Student: The target is a response regulator from a Xanthomonadales bacterium, possibly just one domain of it: MTVPLLRSQAAILVVDDDPDILDLVEILVSEAGLQPHCHADGDSALAALDRGDCEPALALLDILMPVMDGHELADALRQRRPQLPILFVSGFSPRRVSISDEGGPTALLHKPFRPQQLLEQIRLLLEQV
The starting design is a 69-residue minibinder: SPFDELVDVIYNIIKRKSEEAGLDEEDVEELFSELAEVRKSGSLGDLIRVYKKFKRLMREREEEQERRQ

The predicted pose of the binder on its target:
């Protein structure tokens, strides 16, 4: 008997320089039956992707991060995986997120977010792929 | 509030899984007491710490059950 595993163990790349947010998202994603791959910065996330340590079904990116912000990271991810769904998370950003549909699905979630909001956005983006 | 909702989510996860695993009642009562303090403090770091303590207790319970087999 073959058990369908589509989307039940989908890998979610999570990048946020706030360790408490990173831990919270890891908890919520894991409890939803998904596989979180968490990184504190974009360089670490890109290195893991390049080594083949992660094949993400979706990237969840904080926008305001030092050195490489979420927009720069999204561009780098989309160069490697052009159709990768991206969910941006923003507390306050003087830089507006310009939603371009030239790549894969893109959405924005504002901090503070409710647990159900996060999981619903992830679900919606995963269904578009 | 959004933080209270996070605490409620964590509380419900702990309650459900601790009952399924049969965690020691005293340990569970301590976890819920700590969550009540977290709700007062509003500290996300403290919320995460309580959850990690719960995960450690669950791991210890699983290992105990494996040894009894």
């Amino acid at each position: 008997m073959t058990v369908p595993l589509l989307r039940s163990q989908a890998a979610i790349l999570v990048v946020d320089d706030d360790p408490d947010i990173l831990d919270l998202v890891e908890i919520l994603v894991s409890e939803a039956g998904l596989q979180p791959h968490c990184h504190a910065d974009g360089d670490s996330a890109l290195a893991a992707l390049d080594r083949g340590d992660c094949e993400p079904a979706l990237a969840l990116l904080d926008i305001l991060m030092p050195v490489m912000d979420g927009h720069e990271l999204a561009d780098a991810l989309r160069q490697r995986r052009p159709q990768l769904p991206i969910l941006f998370v923003s507390g306050f950003s003087p830089r507006r997120v310009s939603i371009s549909d030239e790549g894969g699905p893109t959405a924005l979630l504002h901090k503070p977010f409710r647990p159900q909001q996060l999981l619903e956005q992830i679900r919606l983006l995963l269904e578009q792929v | 509030s959004p933080f209270d909702e996070l605490v409620d989510v964590i509380y419900n996860i702990i309650k459900r899984k601790s009952e399924e695993a049969g965690l020691d009642e005293e340990d569970v009562e301590e976890l819920f007491s700590e969550l009540a303090e977290v709700r007062k403090s509003g500290s996300l770091g403290d919320l995460i710490r309580v959850y990690k303590k719960f995960k450690r207790l669950m791991r210890e319970r699983e290992e105990e059950q494996e040894r009894r087999q």
How does it sit?

Tutor: All structures and binding effects here are computed, not measured. The binder uses its first and third helices. On the first, Pro2 meets the target's loop at Pro112, Glu5 forms a salt bridge with Arg114, Leu6 and Val9 cover Pro115, and Ile13 and Lys17 reach Glu31. On the third, Leu44, Ile48, Tyr51 and Lys52 line a target helix bearing Asp20, Asp23, Leu24 and Ile27.

Student: What does P2V/G45S do to the binder?

Tutor: Predicted affinity rises, and this mutant becomes the working design. Where Pro2 reached only the target's Pro112, Val2 also lies against Phe113 and Arg114. Gly45 just grazed the target's Asp20, whereas Ser45 has a hydroxyl and hydrogen-bonds to it. Either swap could be responsible, or both.

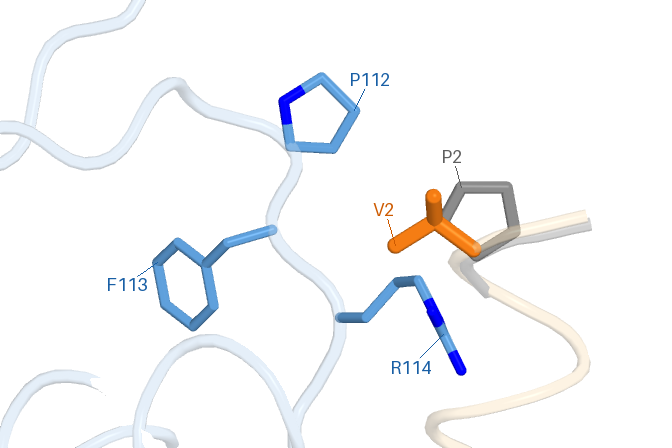
P2V beside the target's Pro112, Phe113 and Arg114, with the old side chain gray, the new one orange and target residues blue. These views use one predicted model apiece and draw its polar contacts as dashes; some don't hold up in repeat predictions, and the text doesn't count them.

Student: What about E5Q?

Tutor: That is a large predicted loss. Gln5 still rests against the target's Arg114, but its neutral amide cannot form the salt bridge, and the binder's Val2 loses touch with Phe113. The two side chains are similar in size, so the missing charge is the likely cause.

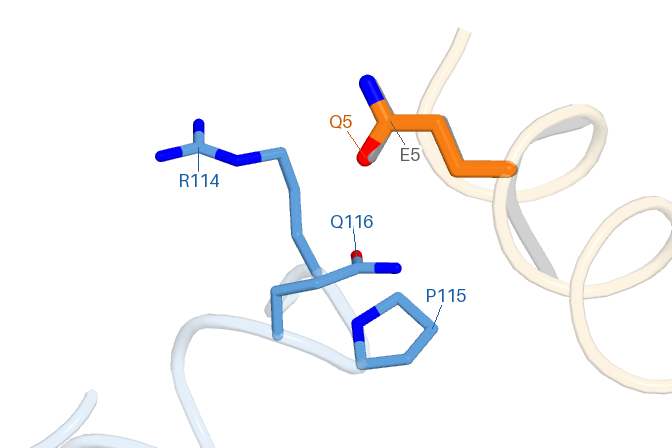
E5Q with the target's Arg114, Pro115 and Gln116.

Student: And L44R, on the third helix?

Tutor: Predicted affinity falls sharply. Leu44 sat against the target's Asp20, while Arg44 only brushes Asp18, Asp20, Ile21 and Leu24. The binder also loses Ser45's hydrogen bond and Val2's contact with Phe113. Arginine might seem suited to nearby aspartates, but no salt bridge forms, and leucine probably fits more snugly.

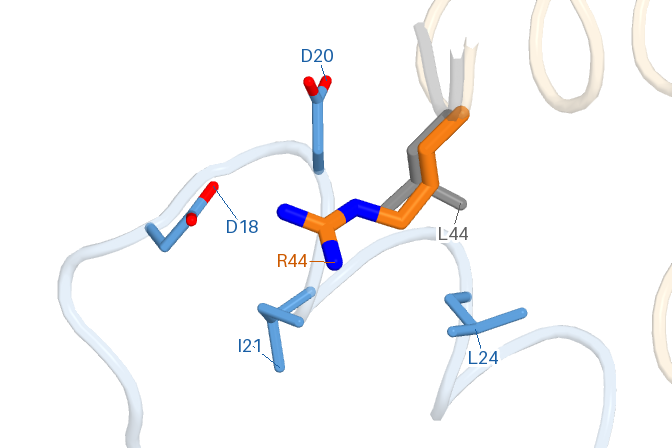
L44R near the target's Asp18, Asp20, Ile21 and Leu24.

Student: How does L6Y fare?

Tutor: It brings a predicted gain and joins the working design. Tyr6 keeps leucine's contacts with the target's Leu24 and Pro115, extends to Leu28, and hydrogen-bonds to the backbone of Phe113, which a leucine side chain cannot do. Elsewhere, the binder's Glu5 picks up Pro115 and Leu44 picks up Leu24, though Val2 lets go of Phe113. The wider reach or the new bond could explain the gain.

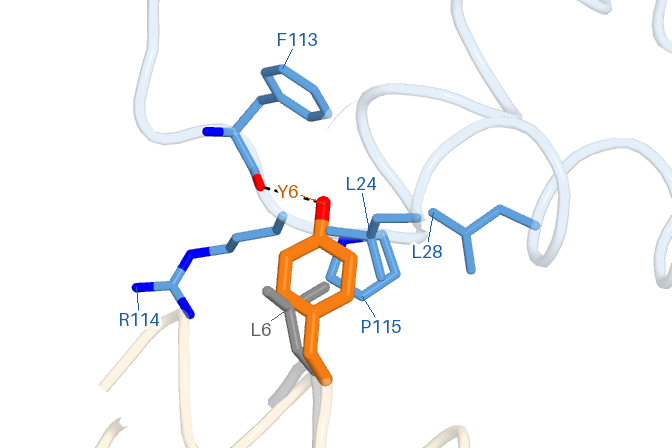
L6Y among the target's Leu24, Leu28, Phe113, Arg114 and Pro115.

Student: What happens with I48R?

Tutor: There is a steep predicted loss. Ile48 lay against the target's Asp20 and Asp23. Arg48 forms a salt bridge with Asp23 but leaves Asp20, and the binder's Ser45 loses its hydrogen bond there. The new charge pair apparently cannot make up for the disturbed fit.

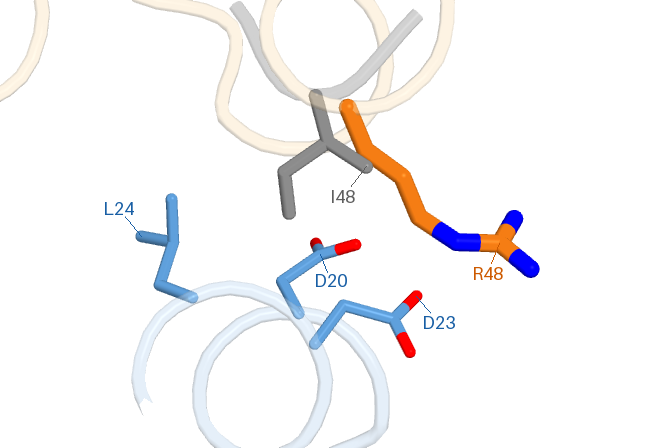
I48R next to the target's Asp20, Asp23 and Leu24.

Student: And Y6Q?

Tutor: Predicted affinity rises, so the working design now carries Gln6. It gives up the target's Leu28 but keeps Leu24, Pro115 and the hydrogen bond to Phe113's backbone. The binder's Val2 regains Phe113 and Leu44 reaches Ile21, while Glu5 leaves Pro115. I infer that the bond matters more than the ring, and that a slimmer side chain lets its neighbours settle.

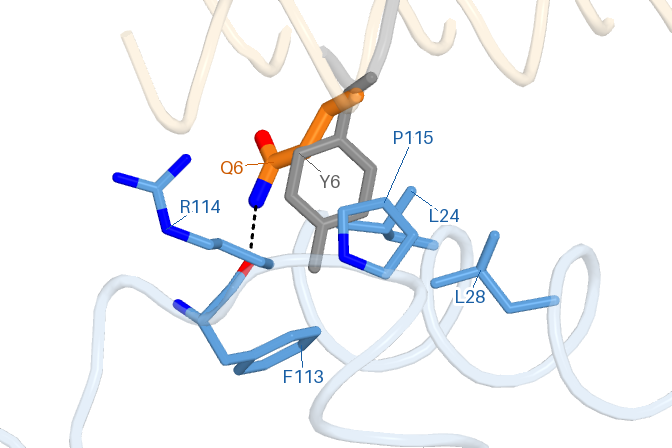
Y6Q among the target's Leu24, Leu28, Phe113, Arg114 and Pro115.

Student: What does I48V do?

Tutor: It gives a predicted loss. In the working design, Ile48 spans the target's Asp20, Asp23 and Leu24, but Val48 retains only Asp23. Valine is also branched and nonpolar, yet one carbon smaller, and seems too short to bridge these turns of the helix.

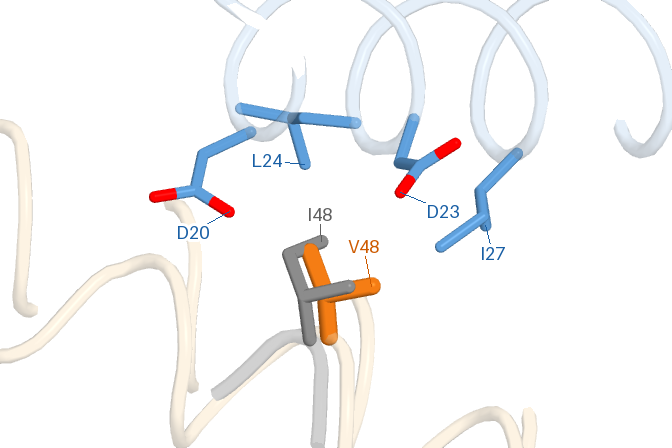
I48V facing the target's Asp20, Asp23, Leu24 and Ile27.

Student: And the combination I48V/M58L?

Tutor: Predicted affinity falls here too. Val48 again loses the target's Asp20 and Leu24, while the binder's position 58 has no lasting target contact as methionine or leucine. The valine is probably enough to explain it.

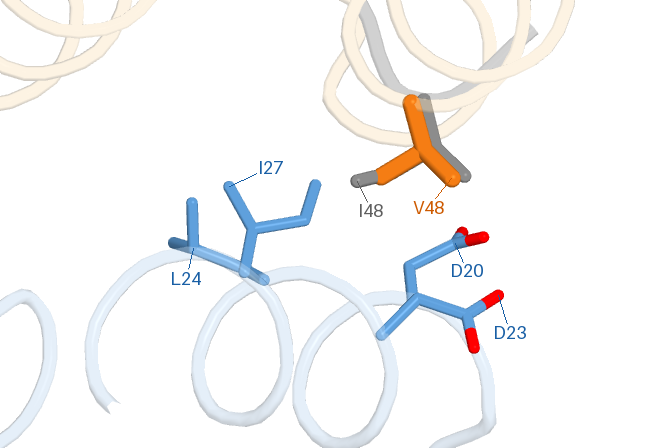
The I48V swap of I48V/M58L, with the target's Asp20, Asp23, Leu24 and Ile27.

Student: What about E5D?

Tutor: Predicted affinity holds about level, and the working design keeps Glu5. The shorter Asp5 no longer lies along the target's Arg114 but preserves the salt bridge, and the backbone of the binder's Ser1 gains a hydrogen bond to that arginine. Set beside E5Q, this suggests that charge matters more than length here.

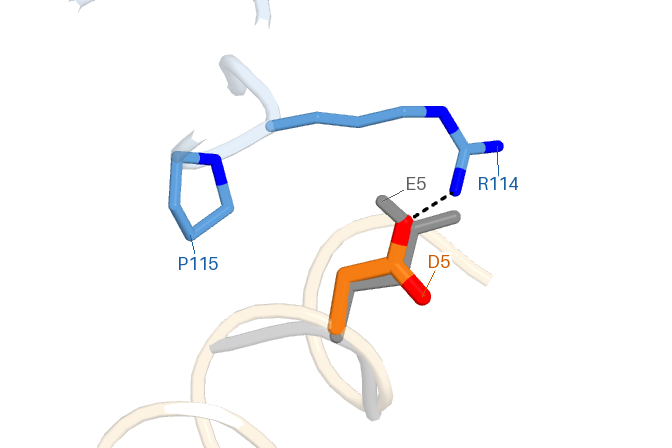
E5D with the target's Arg114 and Pro115.

Student: How does S18A/I48V turn out?

Tutor: The predicted loss is large. Val48 once more keeps only the target's Asp23, and neither Ser18 nor Ala18, on the binder's first helix, steadily touches the target. The drop exceeds that of I48V alone, hinting that S18A adds a cost in this pairing, but the contacts do not show why.

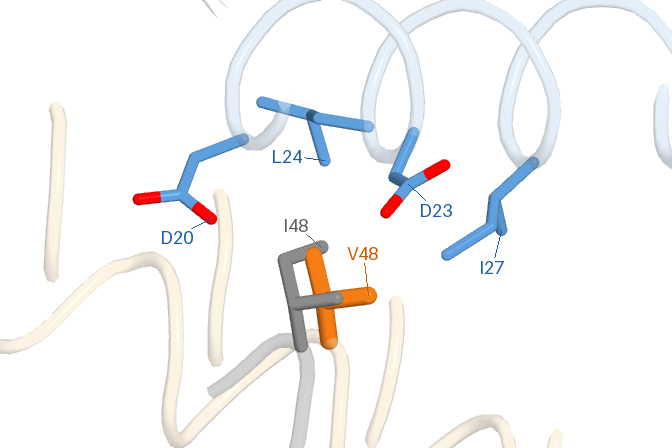
The I48V swap of S18A/I48V, with the target's Asp20, Asp23, Leu24 and Ile27.

Student: And E63A?

Tutor: There is no real predicted change, so it is left out. This position, late in the binder's third helix, stays clear of the target with either side chain.

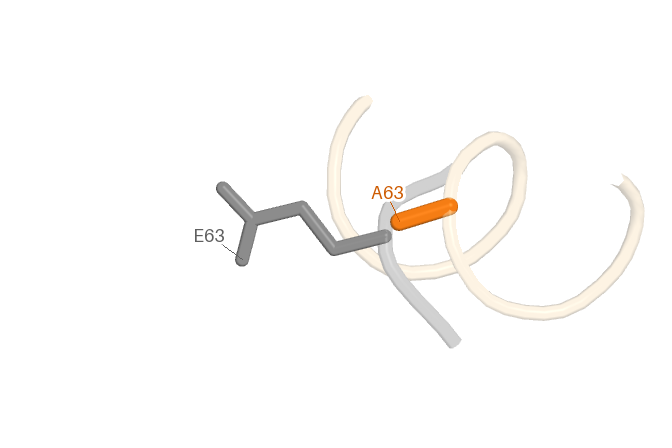
E63A, with no target residue close enough to draw.

Student: What does K17N/I48V give?

Tutor: A predicted loss. Asn17, shorter and uncharged, drops lysine's salt bridge to the target's Glu31, and Val48 gives up Asp20 and Leu24. Since I48V alone does similarly, the broken bridge may add little.

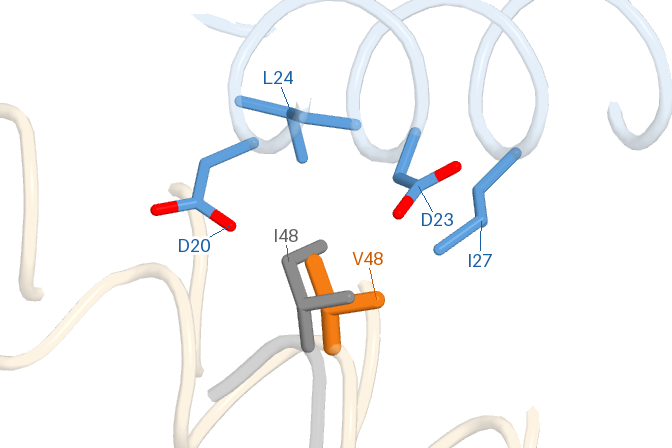
The I48V swap of K17N/I48V, with the target's Asp20, Asp23, Leu24 and Ile27.

Student: And K17N/E25P?

Tutor: Predicted affinity is about the same, and neither swap is kept. The bridge to the target's Glu31 disappears again, while position 25, on the binder's second helix, makes no steady target contact before or after. Unless the proline compensates, Lys17's bridge looks dispensable.

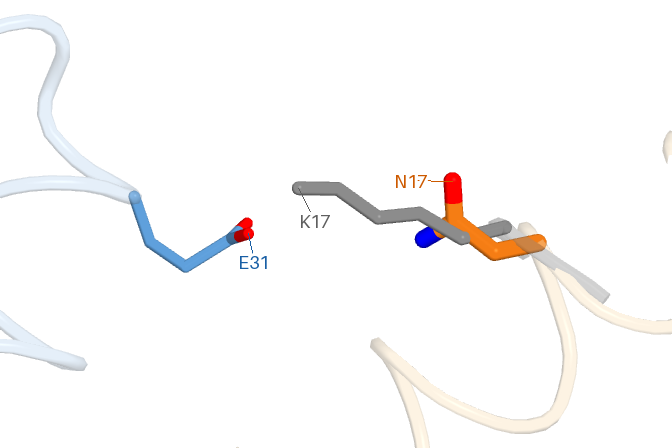
The K17N swap of K17N/E25P, with the target's Glu31.

Student: What about M58L by itself?

Tutor: It leaves predicted affinity essentially unchanged, so Met58 stays. Neither side chain engages the target, which supports attributing the I48V/M58L loss to the valine.

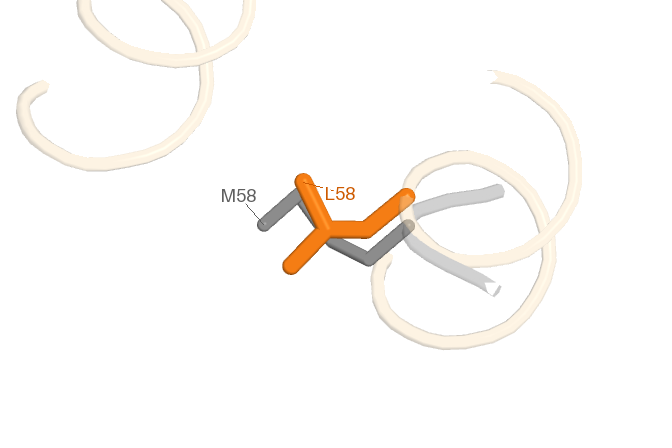
M58L, with no target residue near enough to show.

Student: How about D27Q?

Tutor: The prediction barely moves, and the binder keeps Asp27. The swap removes a charge from its second helix, where neither residue has a lasting partner on the target.

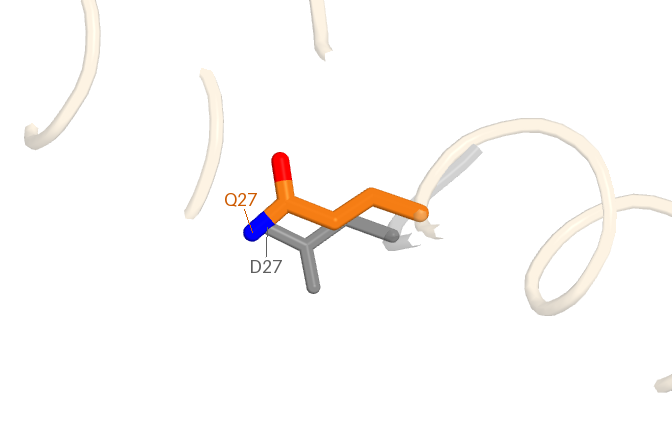
D27Q, with no target residue within drawing range.

Student: And E20Q?

Tutor: This mutant is predicted to bind about as well as the working design, and is not adopted. The binder's position 20 has no steady target contact either way, so the chemistry of E5Q, applied here, breaks no bridge to the target.

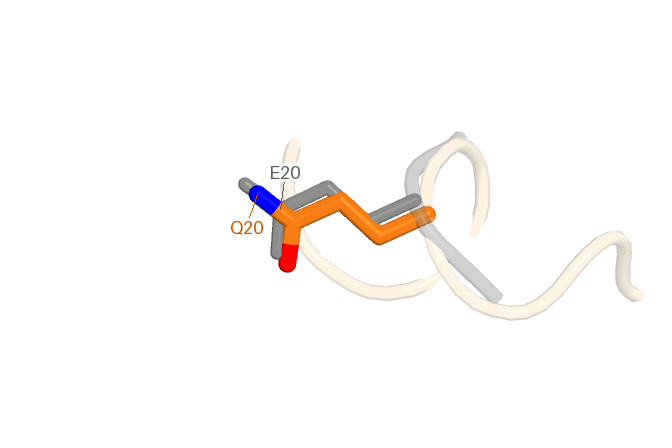
E20Q, with no target residue close enough to appear.

Student: Which design comes out best?

Tutor: The one carrying P2V/L6Q/G45S, with a large predicted gain over the start and a confidently modelled interface: SVFDEQVDVIYNIIKRKSEEAGLDEEDVEELFSELAEVRKSGSLSDLIRVYKKFKRLMREREEEQERRQ

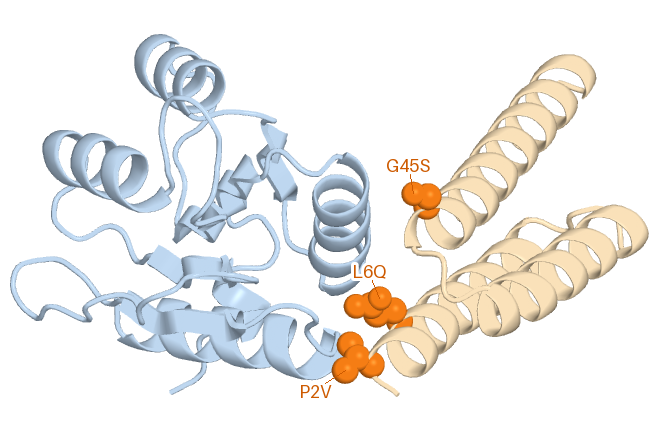
The final complex, with the target pale blue, the binder pale orange and side chains that differ from the start as orange spheres.

Student: So what does this target want from a binder?

Tutor: At the target's loop, the predictions favor an acidic residue at binder position 5 for Arg114, and a side chain at 6 that hydrogen-bonds to Phe113's backbone, with glutamine ahead of tyrosine. Along the target's helix, they favor leucine at 44 and isoleucine at 48, covering Asp20, Ile21, Asp23 and Leu24. Val2 against the loop and Ser45 bonding to Asp20 are favored as a pair.

The binder's Val9 on Pro115, Ile10 and Tyr51 on Ile27, Ile13 and Arg16 at Glu31, and Lys52 at Asp23 also contribute contacts, though their importance is untested. Lys17 appears more replaceable, and swaps away from the interface offer no predicted gain on their own. The predictions argue against neutralizing position 5, shortening Ile48, or putting arginine at 44 or 48 just because the target is acidic there.